Biochemist: How does a small helical binder grip a surface that mixes exposed hydrophobic side chains with polar groups and charges, all of which give up water when covered? The target is a phosphotyrosine protein phosphatase I domain-containing protein from Bacteroidaceae.

The target sequence is MITEQYVSFGTAKLLKKAGFDEVCATFYSSKEGAPVLLHSRNSELEKKHYSRPTQALAARWLREVHGLNISACFNSNTYKSAVKGWFYMREDTNRNDPDSVYCDIQDYESYEAAFEAGLQKALKLIIKNKEQ

The starting minibinder, 85 residues long, is SGDVEAYLAAAEAGELDIVYEAIEAAGERDDELKEMIAETKAKIEEGPSEELEEEYEDLKEELRSLRFDWVQMTRAVRAAKEAAQ

This is the structural model for those sequences.
């Protein structure tokens, strides 16, 4: 069955720490519990509750607020193996130097897994920069 | 790689065969680099050295650059095909 892809609990925590505060239809109240249906934003939630956006909304926020574009790429080397692979690419649209683009060397089992890894890495970089 | 700009120009000119060959070669190199990275990591876990650590970082950087070049070439081919419609 094909359904919308939401960020994981771990990614939601990173989003809140990075300053994500857009309105979402649901939030995580715990790591393992069902998402809670309540239109809300992180600034309105309890400290250990985390807004639960789709991957698309999280990606759009990263692009529009931080200038970080995340892509998931199908790896052509899977022509020669039984296992299909995906890797992510991150582009800093505010820079024009060699460090503005990063391609991951990890292969992931799906587009969504690669994309999620890209979101997490971008968020960790944002958090690290804020702690300097 | 310094050749990627030449392949991008070739794609824009509609010379797609040489770009497809470069894309295929990049896929073959991707496989080779992944094996070399895994082998070097295993050697480091058995006995790290400055030489092995430097080789490991060099291989990872080569794979990153290769994947970026591959993405650029693939996008250029798609754009050239769309422009020819």
């Amino acid at each position: 069955m094909i359904t919308e892809q939401y960020v994981s609990f771990g990614t939601a925590k990173l989003l809140k720490k990075a300053g994500f505060d857009e309105v979402c239809a649901t939030f995580y109240s715990s790591k393992e519990g069902a998402p809670v249906l309540l239109h809300s934003r992180n600034s309105e939630l309890e400290k250990k509750h985390y807004s639960r956006p789709t991957q698309a909304l999280a990606a759009r926020w990263l692009r529009e607020v931080h200038g970080l574009n995340i892509s998931a790429c199908f790896n052509s080397n899977t022509y020669k193996s039984a296992v299909k692979g995906w890797f992510y690419m991150r582009e800093d649209t505010n820079r024009n130097d060699p460090d503005s683009v990063y391609c991951d060397i990890q292969d992931y089992e799906s587009y969504e897994a690669a994309f999620e890894a890209g979101l997490q890495k971008a968020l960790k970089l944002i958090i690290k920069n804020k702690e300097q | 790689s310094g050749d990627v700009e030449a392949y991008l120009a070739a794609a824009e000119a509609g010379e797609l065969d040489i770009v497809y060959e470069a894309i295929e070669a990049a896929g073959e190199r991707d496989d080779e680099l992944k094996e070399m990275i895994a082998e070097t990591k295993a050697k480091i876990e058995e006995g790290p050295s400055e030489e092995l650590e430097e080789e490991y970082e060099d291989l990872k950087e080569e794979l990153r650059s290769l994947r970026f070049d591959w993405v650029q070439m693939t996008r250029a081919v798609r754009a050239a095909k769309e422009a020819a419609q």

Structural biologist: Every structure and binding effect here comes from a computer model's assessment of the interface, and none is measured. The binder's helix 3 lies across target strands bearing Phe87, Met89, Val101, Tyr102 and Cys103, while its helix 2 meets loops bearing Asn77, Lys80 and Asp107. Each mutant is compared with the running best, initially the starting design.

Biochemist: What happens with p.Asp30Glu and p.Arg67Tyr in the binder?

Structural biologist: Computed binding goes down, and the model cannot place the mutant reliably. Asp30 originally touches target Asn77. Arg67 lies against target Phe87, Cys103 and Ile105, hydrogen-bonds to the Asp104 backbone and forms a salt bridge with Asp107. Tyrosine cannot supply that charge, though either swap could be responsible.

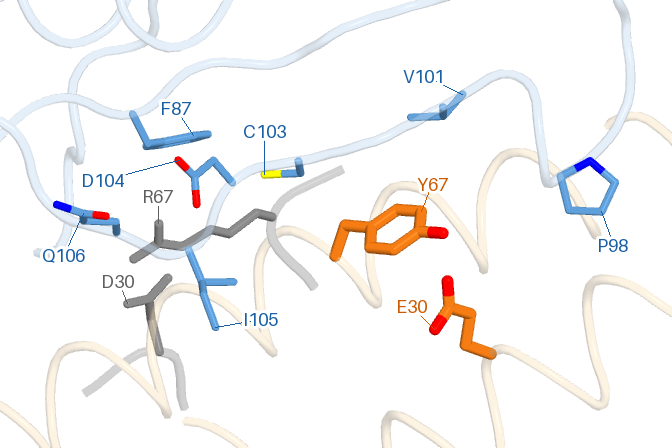
The p.Arg67Tyr and p.Asp30Glu swaps, with old side chains gray, new ones orange and target residues, including Phe87, Cys103 and Ile105, blue. Dashes in these pictures mark polar contacts in a single prediction; the discussion ignores those that don't recur across predictions.

Biochemist: And p.Val71Ile, in helix 3?

Structural biologist: Predicted binding is essentially unchanged. Valine touches target Met89, and the longer isoleucine also reaches Phe87. The extra carbon fits without evident benefit, so valine stays.

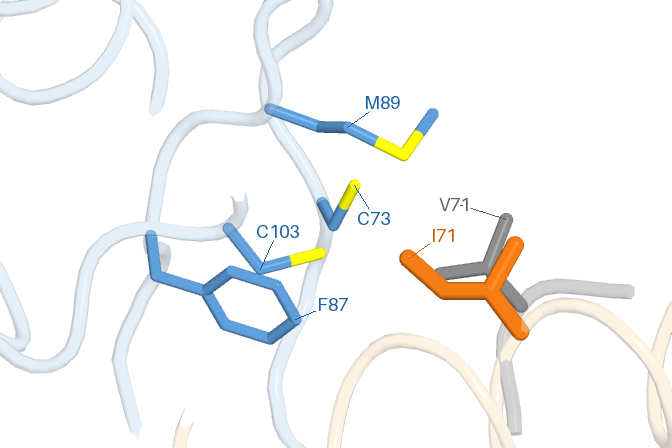
The p.Val71Ile swap near target Phe87 and Met89.

Biochemist: What about p.Arg64Tyr with p.Phe68Leu?

Structural biologist: That mutant scores below the running best and has no dependable docking position. Arg64 normally rests against target Tyr102, while Phe68 covers target Met89, Val101 and Cys103. Leucine may cover that hydrophobic patch less fully, but the effects cannot be separated.

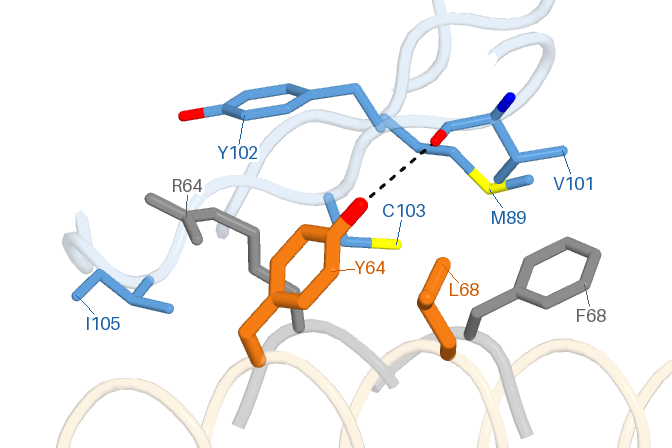
The p.Arg64Tyr and p.Phe68Leu swaps near target Met89, Val101, Tyr102 and Cys103.

Biochemist: How does p.Gly27Ser with p.Arg64Ile fare?

Structural biologist: It is less likely to bind, by the model, and its placement is uncertain. Gly27 only grazes target Asn77. Serine adds a hydroxyl there, while short, branched isoleucine may suit target Tyr102 less well than flexible arginine.

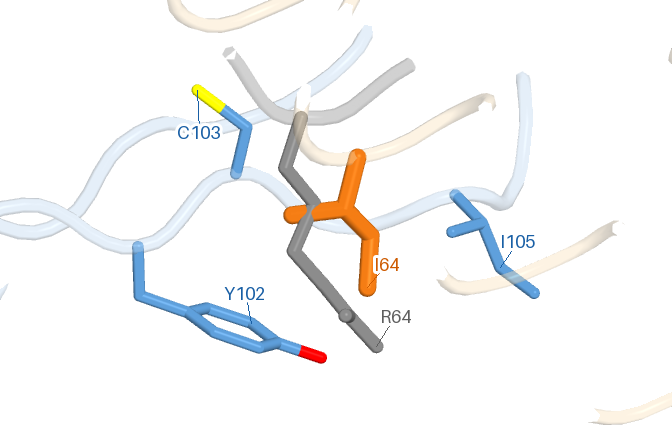
The p.Arg64Ile swap near target Tyr102, Cys103 and Ile105.

Biochemist: Suppose we combine p.Glu28Ile and p.Lys60Asp.

Structural biologist: Predicted binding is reduced, with no trustworthy arrangement to inspect. Isoleucine cannot keep Glu28's salt bridge to target Lys80, and aspartate lacks the long carbon chain that Lys60 offers target Ile105. Either change might matter.

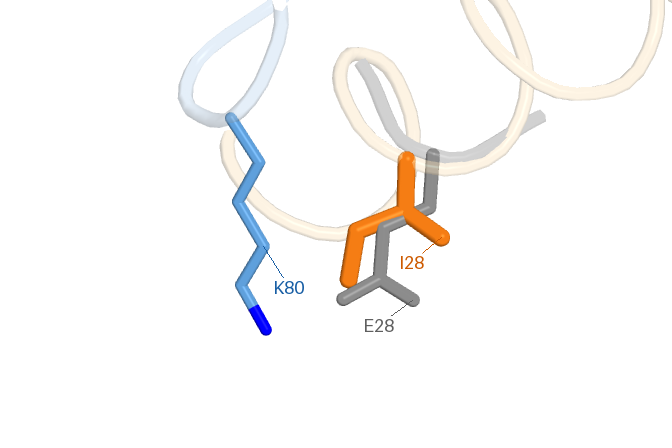
The p.Glu28Ile swap near target Lys80.

Biochemist: What comes of p.Asp30His with p.Arg67Glu?

Structural biologist: A predicted loss, and the binding geometry is unresolved. Glutamate puts negative charge where arginine pairs with target Asp107, so repulsion is plausible. Histidine's effect beside target Asn77 is not isolated.

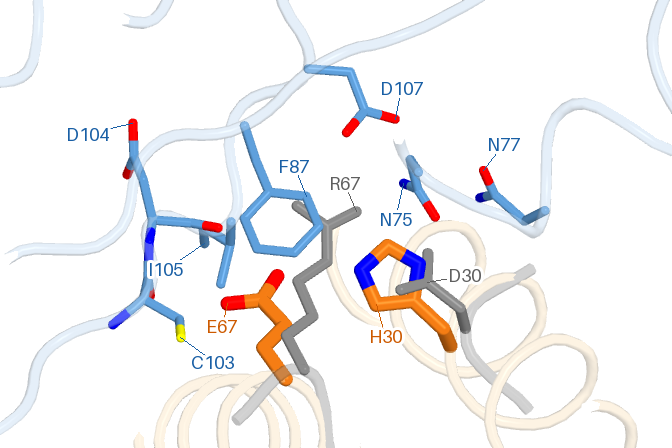
The p.Arg67Glu and p.Asp30His swaps, laid onto the earlier design's pose, near target Asn77, Ile105 and Asp107.

Biochemist: And p.Lys34Ser together with p.Arg67Ile?

Structural biologist: Computed binding falls, and the model finds no convincing fit. Binder Lys34 and Arg67 both form salt bridges with target Asp107. Neither replacement is charged, which would leave that carboxylate without its partners.

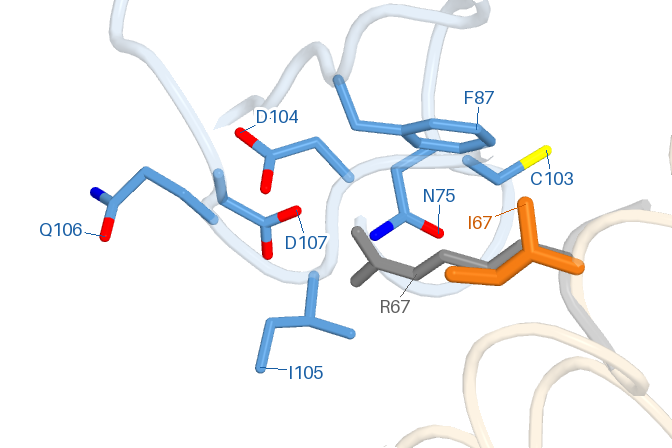
The p.Arg67Ile swap, laid onto the earlier design's pose, near target Phe87, Ile105 and Asp107.

Biochemist: What if p.Arg67Ile comes with p.Phe68Tyr?

Structural biologist: This pair also scores below the running best, without a reliable orientation. Besides removing arginine's polar bonds, it adds a hydroxyl to the ring facing target Met89, Val101 and Cys103. Burying that group could be costly, though this mutant cannot establish it.

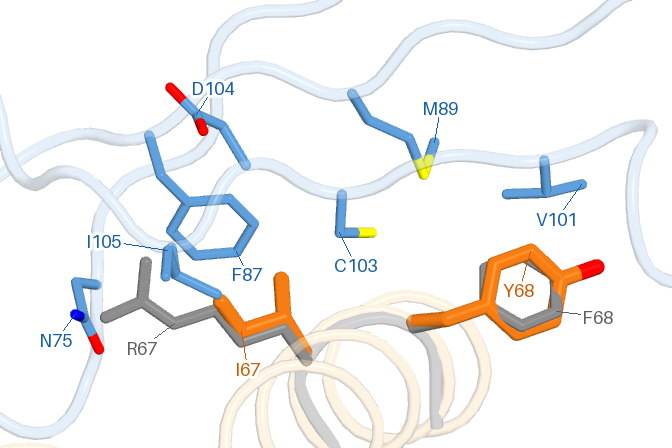
The p.Arg67Ile and p.Phe68Tyr swaps, laid onto the earlier design's pose, near target Phe87, Met89 and Val101.

Biochemist: What does p.Arg67Gln do alone?

Structural biologist: It reduces predicted binding and leaves the docking in doubt. Glutamine can donate hydrogen bonds, but it is shorter and neutral. Polarity alone seems insufficient to replace arginine's reach to the target's Asp104 backbone and Asp107 carboxylate.

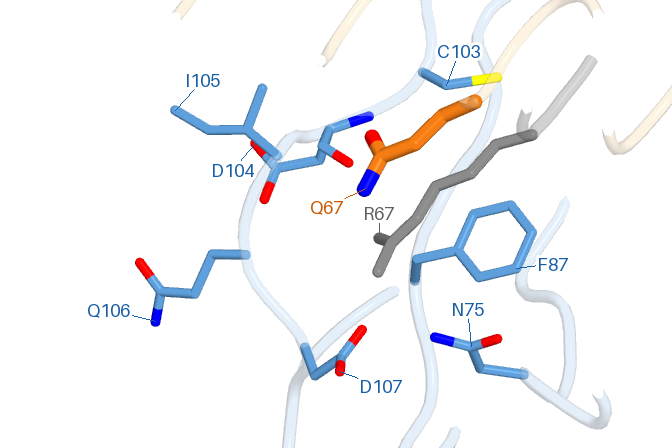
The p.Arg67Gln swap near target Asp104, Ile105 and Asp107.

Biochemist: And p.Leu63Phe alongside p.Arg67Gln?

Structural biologist: Again a predicted loss, with no settled placement. Leu63 ordinarily sits against target Ile105. A larger hydrophobic group there does not rescue the glutamine mutant, and its own effect remains unknown.

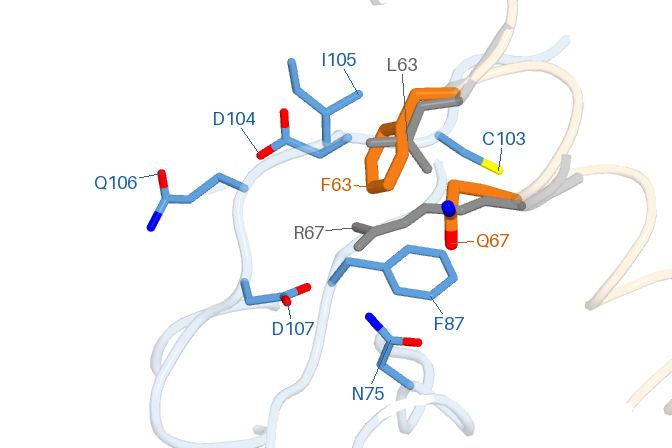
The p.Arg67Gln and p.Leu63Phe swaps, laid onto the earlier design's pose, near target Phe87, Ile105 and Asp107.

Biochemist: How about p.Lys34Met, in helix 2?

Structural biologist: The mutant is less likely to bind, by the model, which cannot position it confidently. Methionine roughly preserves lysine's shape without its charge, suggesting that the salt bridge to target Asp107 matters even with Arg67 present.

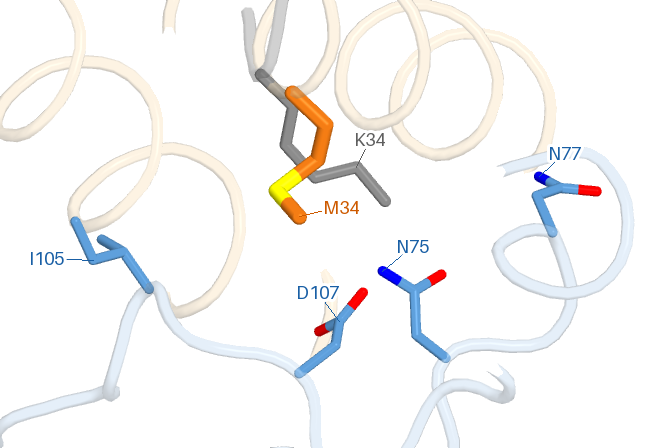
The p.Lys34Met swap near target Asn77 and Asp107.

Biochemist: What about p.Arg67Ile by itself?

Structural biologist: Computed binding goes down, and the complex is poorly defined. Isoleucine might suit target Phe87 and Ile105, but its side chain offers neither hydrogen bonds nor charge. This swap alone could account for the predicted losses in the pairs containing it.

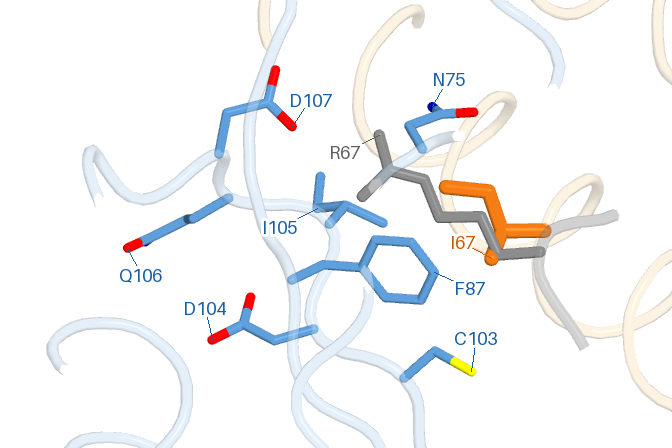
The p.Arg67Ile swap near target Phe87, Asp104, Ile105 and Asp107.

Biochemist: What follows from p.Val71Ser and p.Arg75Gly?

Structural biologist: Predicted binding drops, and no credible docking emerges. Serine replaces a hydrophobic neighbor of target Met89, while glycine removes Arg75's salt bridge to target Glu91 and may loosen the helix. Their shares are unknown.

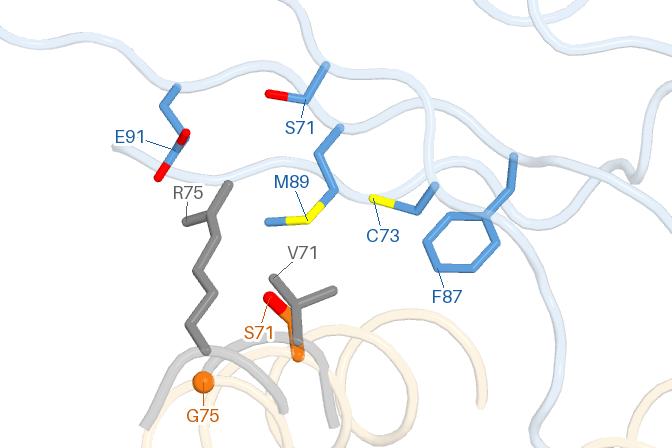
The p.Val71Ser and p.Arg75Gly swaps near target Phe87, Met89 and Glu91.

Biochemist: And p.Glu28Asp?

Structural biologist: Computed binding holds about level. The shorter acid still forms the salt bridge with target Lys80, so either length appears acceptable. The starting design remains the running best.

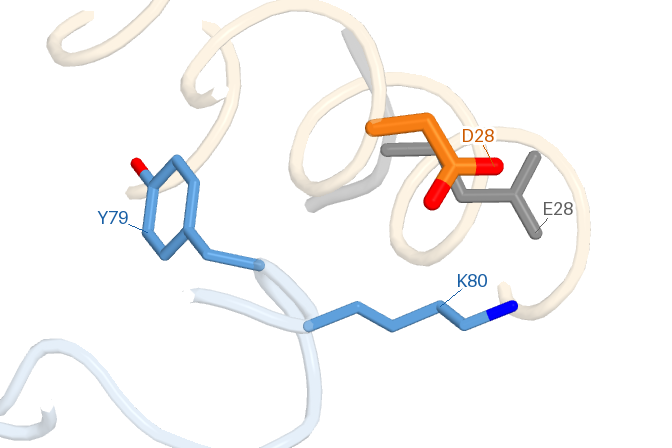
The p.Glu28Asp swap near target Tyr79 and Lys80.

Biochemist: What does p.Asp31Val do?

Structural biologist: Predicted binding is improved, and this becomes the running best. Aspartate touches and hydrogen-bonds to target Asn77, whereas valine only brushes it, so the contacts do not explain the result. Perhaps stripping water from the carboxylate costs more than its hydrogen bond repays.

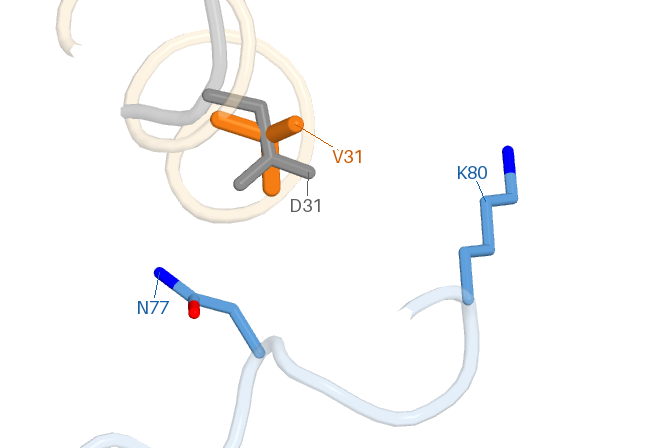
The p.Asp31Val swap near target Asn77 and Lys80.

Biochemist: With Val31 in place, what about p.Lys34Pro?

Structural biologist: It scores below the running best. The salt bridge to target Asp107 disappears, and proline, which tends to distort helices, makes no consistent target contact. Elsewhere, binder Glu24 pairs with target Lys80, binder Asp30 hydrogen-bonds to target Asn77, and binder Trp70 meets target Ser76, apparently without compensating. Lys34 stays.

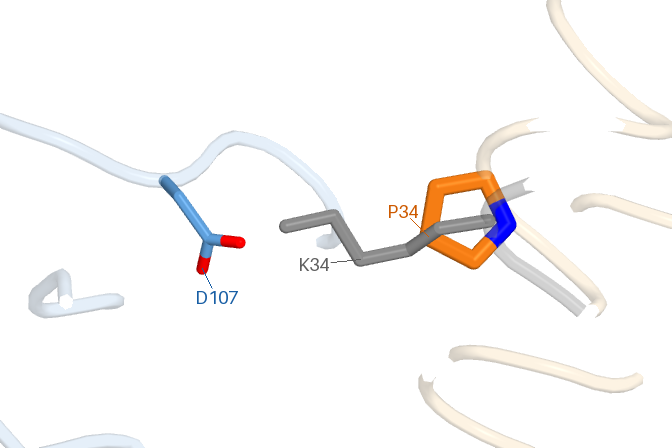
The p.Lys34Pro swap near target Asp107.

Biochemist: And p.Glu28Arg on the same Val31 background?

Structural biologist: A large predicted gain, which is carried forward. In this background Glu28 only skims target Tyr79, whereas arginine lies against it. Binder Val31 now reaches Tyr79 too, and the backbone of binder Gly27 hydrogen-bonds to target Asn77. Arginine's long chain and flat, charged tip suit an aromatic ring, and may help seat helix 2 against the loop.

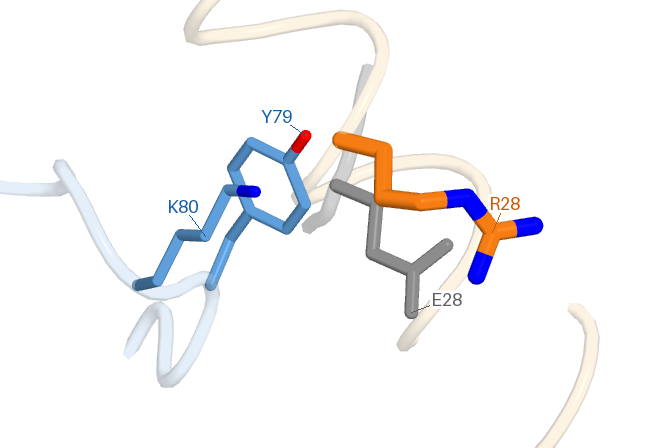
The p.Glu28Arg swap near target Tyr79 and Lys80.

Biochemist: What happens on adding p.Ile23Met and p.Gly27Gln?

Structural biologist: Computed binding goes up, and both swaps join the running best. Gln27 keeps the backbone hydrogen bond to target Asn77, nestles against that residue and adds a hydrogen bond to target Ser76. Neither isoleucine nor methionine at binder position 23 touches the target consistently. Glutamine is the likelier contributor, but no mutant separates them.

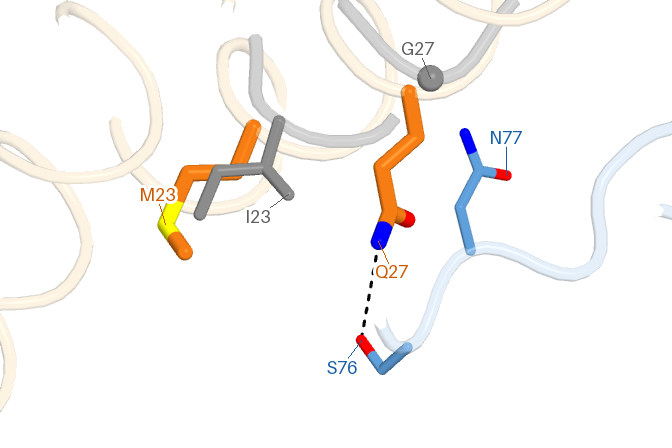
The p.Gly27Gln and p.Ile23Met swaps, with target Ser76 and Asn77.

Biochemist: And p.Arg64Leu in that design?

Structural biologist: Predicted binding is sharply reduced. Arg64 here both touches and hydrogen-bonds to target Tyr102, and leucine keeps only the touch. Binder Gln27 also loses its hydrogen bond to target Ser76, and binder Glu35 its salt bridge to target Lys80. Arginine may therefore help hold the whole binder in register.

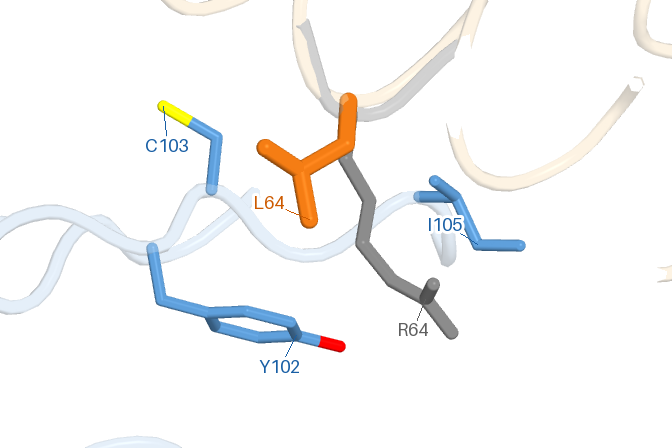
The p.Arg64Leu swap near target Tyr102, Cys103 and Ile105.

Biochemist: Which design is best overall?

Structural biologist: The one carrying p.Ile23Met, p.Gly27Gln, p.Glu28Arg and p.Asp31Val. Its predicted binding is far above the start's, and its interface is confidently modelled.

Its sequence is SGDVEAYLAAAEAGELDIVYEAMEAAQRRDVELKEMIAETKAKIEEGPSEELEEEYEDLKEELRSLRFDWVQMTRAVRAAKEAAQ

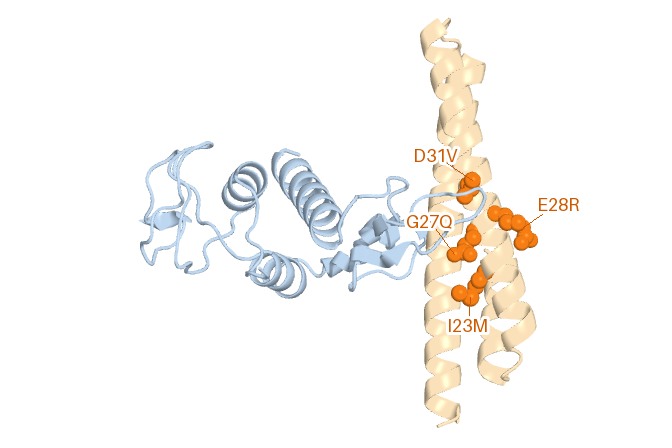
The whole final complex, with the target pale blue, the binder pale orange and side chains that differ from the start as orange spheres.

Biochemist: So what does this target want from a binder?

Structural biologist: The predictions favor long, positively charged side chains at binder positions 34, 64 and 67. Lys34 and Arg67 pair with target Asp107, Arg67 also bonds to the target backbone at Asp104 and Ile105, and Arg64 engages target Tyr102. Beside them, binder Phe68 and valine or isoleucine at 71 cover the hydrophobic strands, while Lys60 and Leu63 meet target Ile105, although positions 60, 63 and 68 are never varied alone.

On helix 2, the model prefers Arg28 and hydrophobic Val31 against target Tyr79. The best design also offers Gln27 to target Ser76 and Asn77, and Glu35 to target Lys80. The predictions argue against keeping acids at binder positions 28 and 31, removing the charges facing target Asp107, or trading Arg64 for a purely hydrophobic side chain.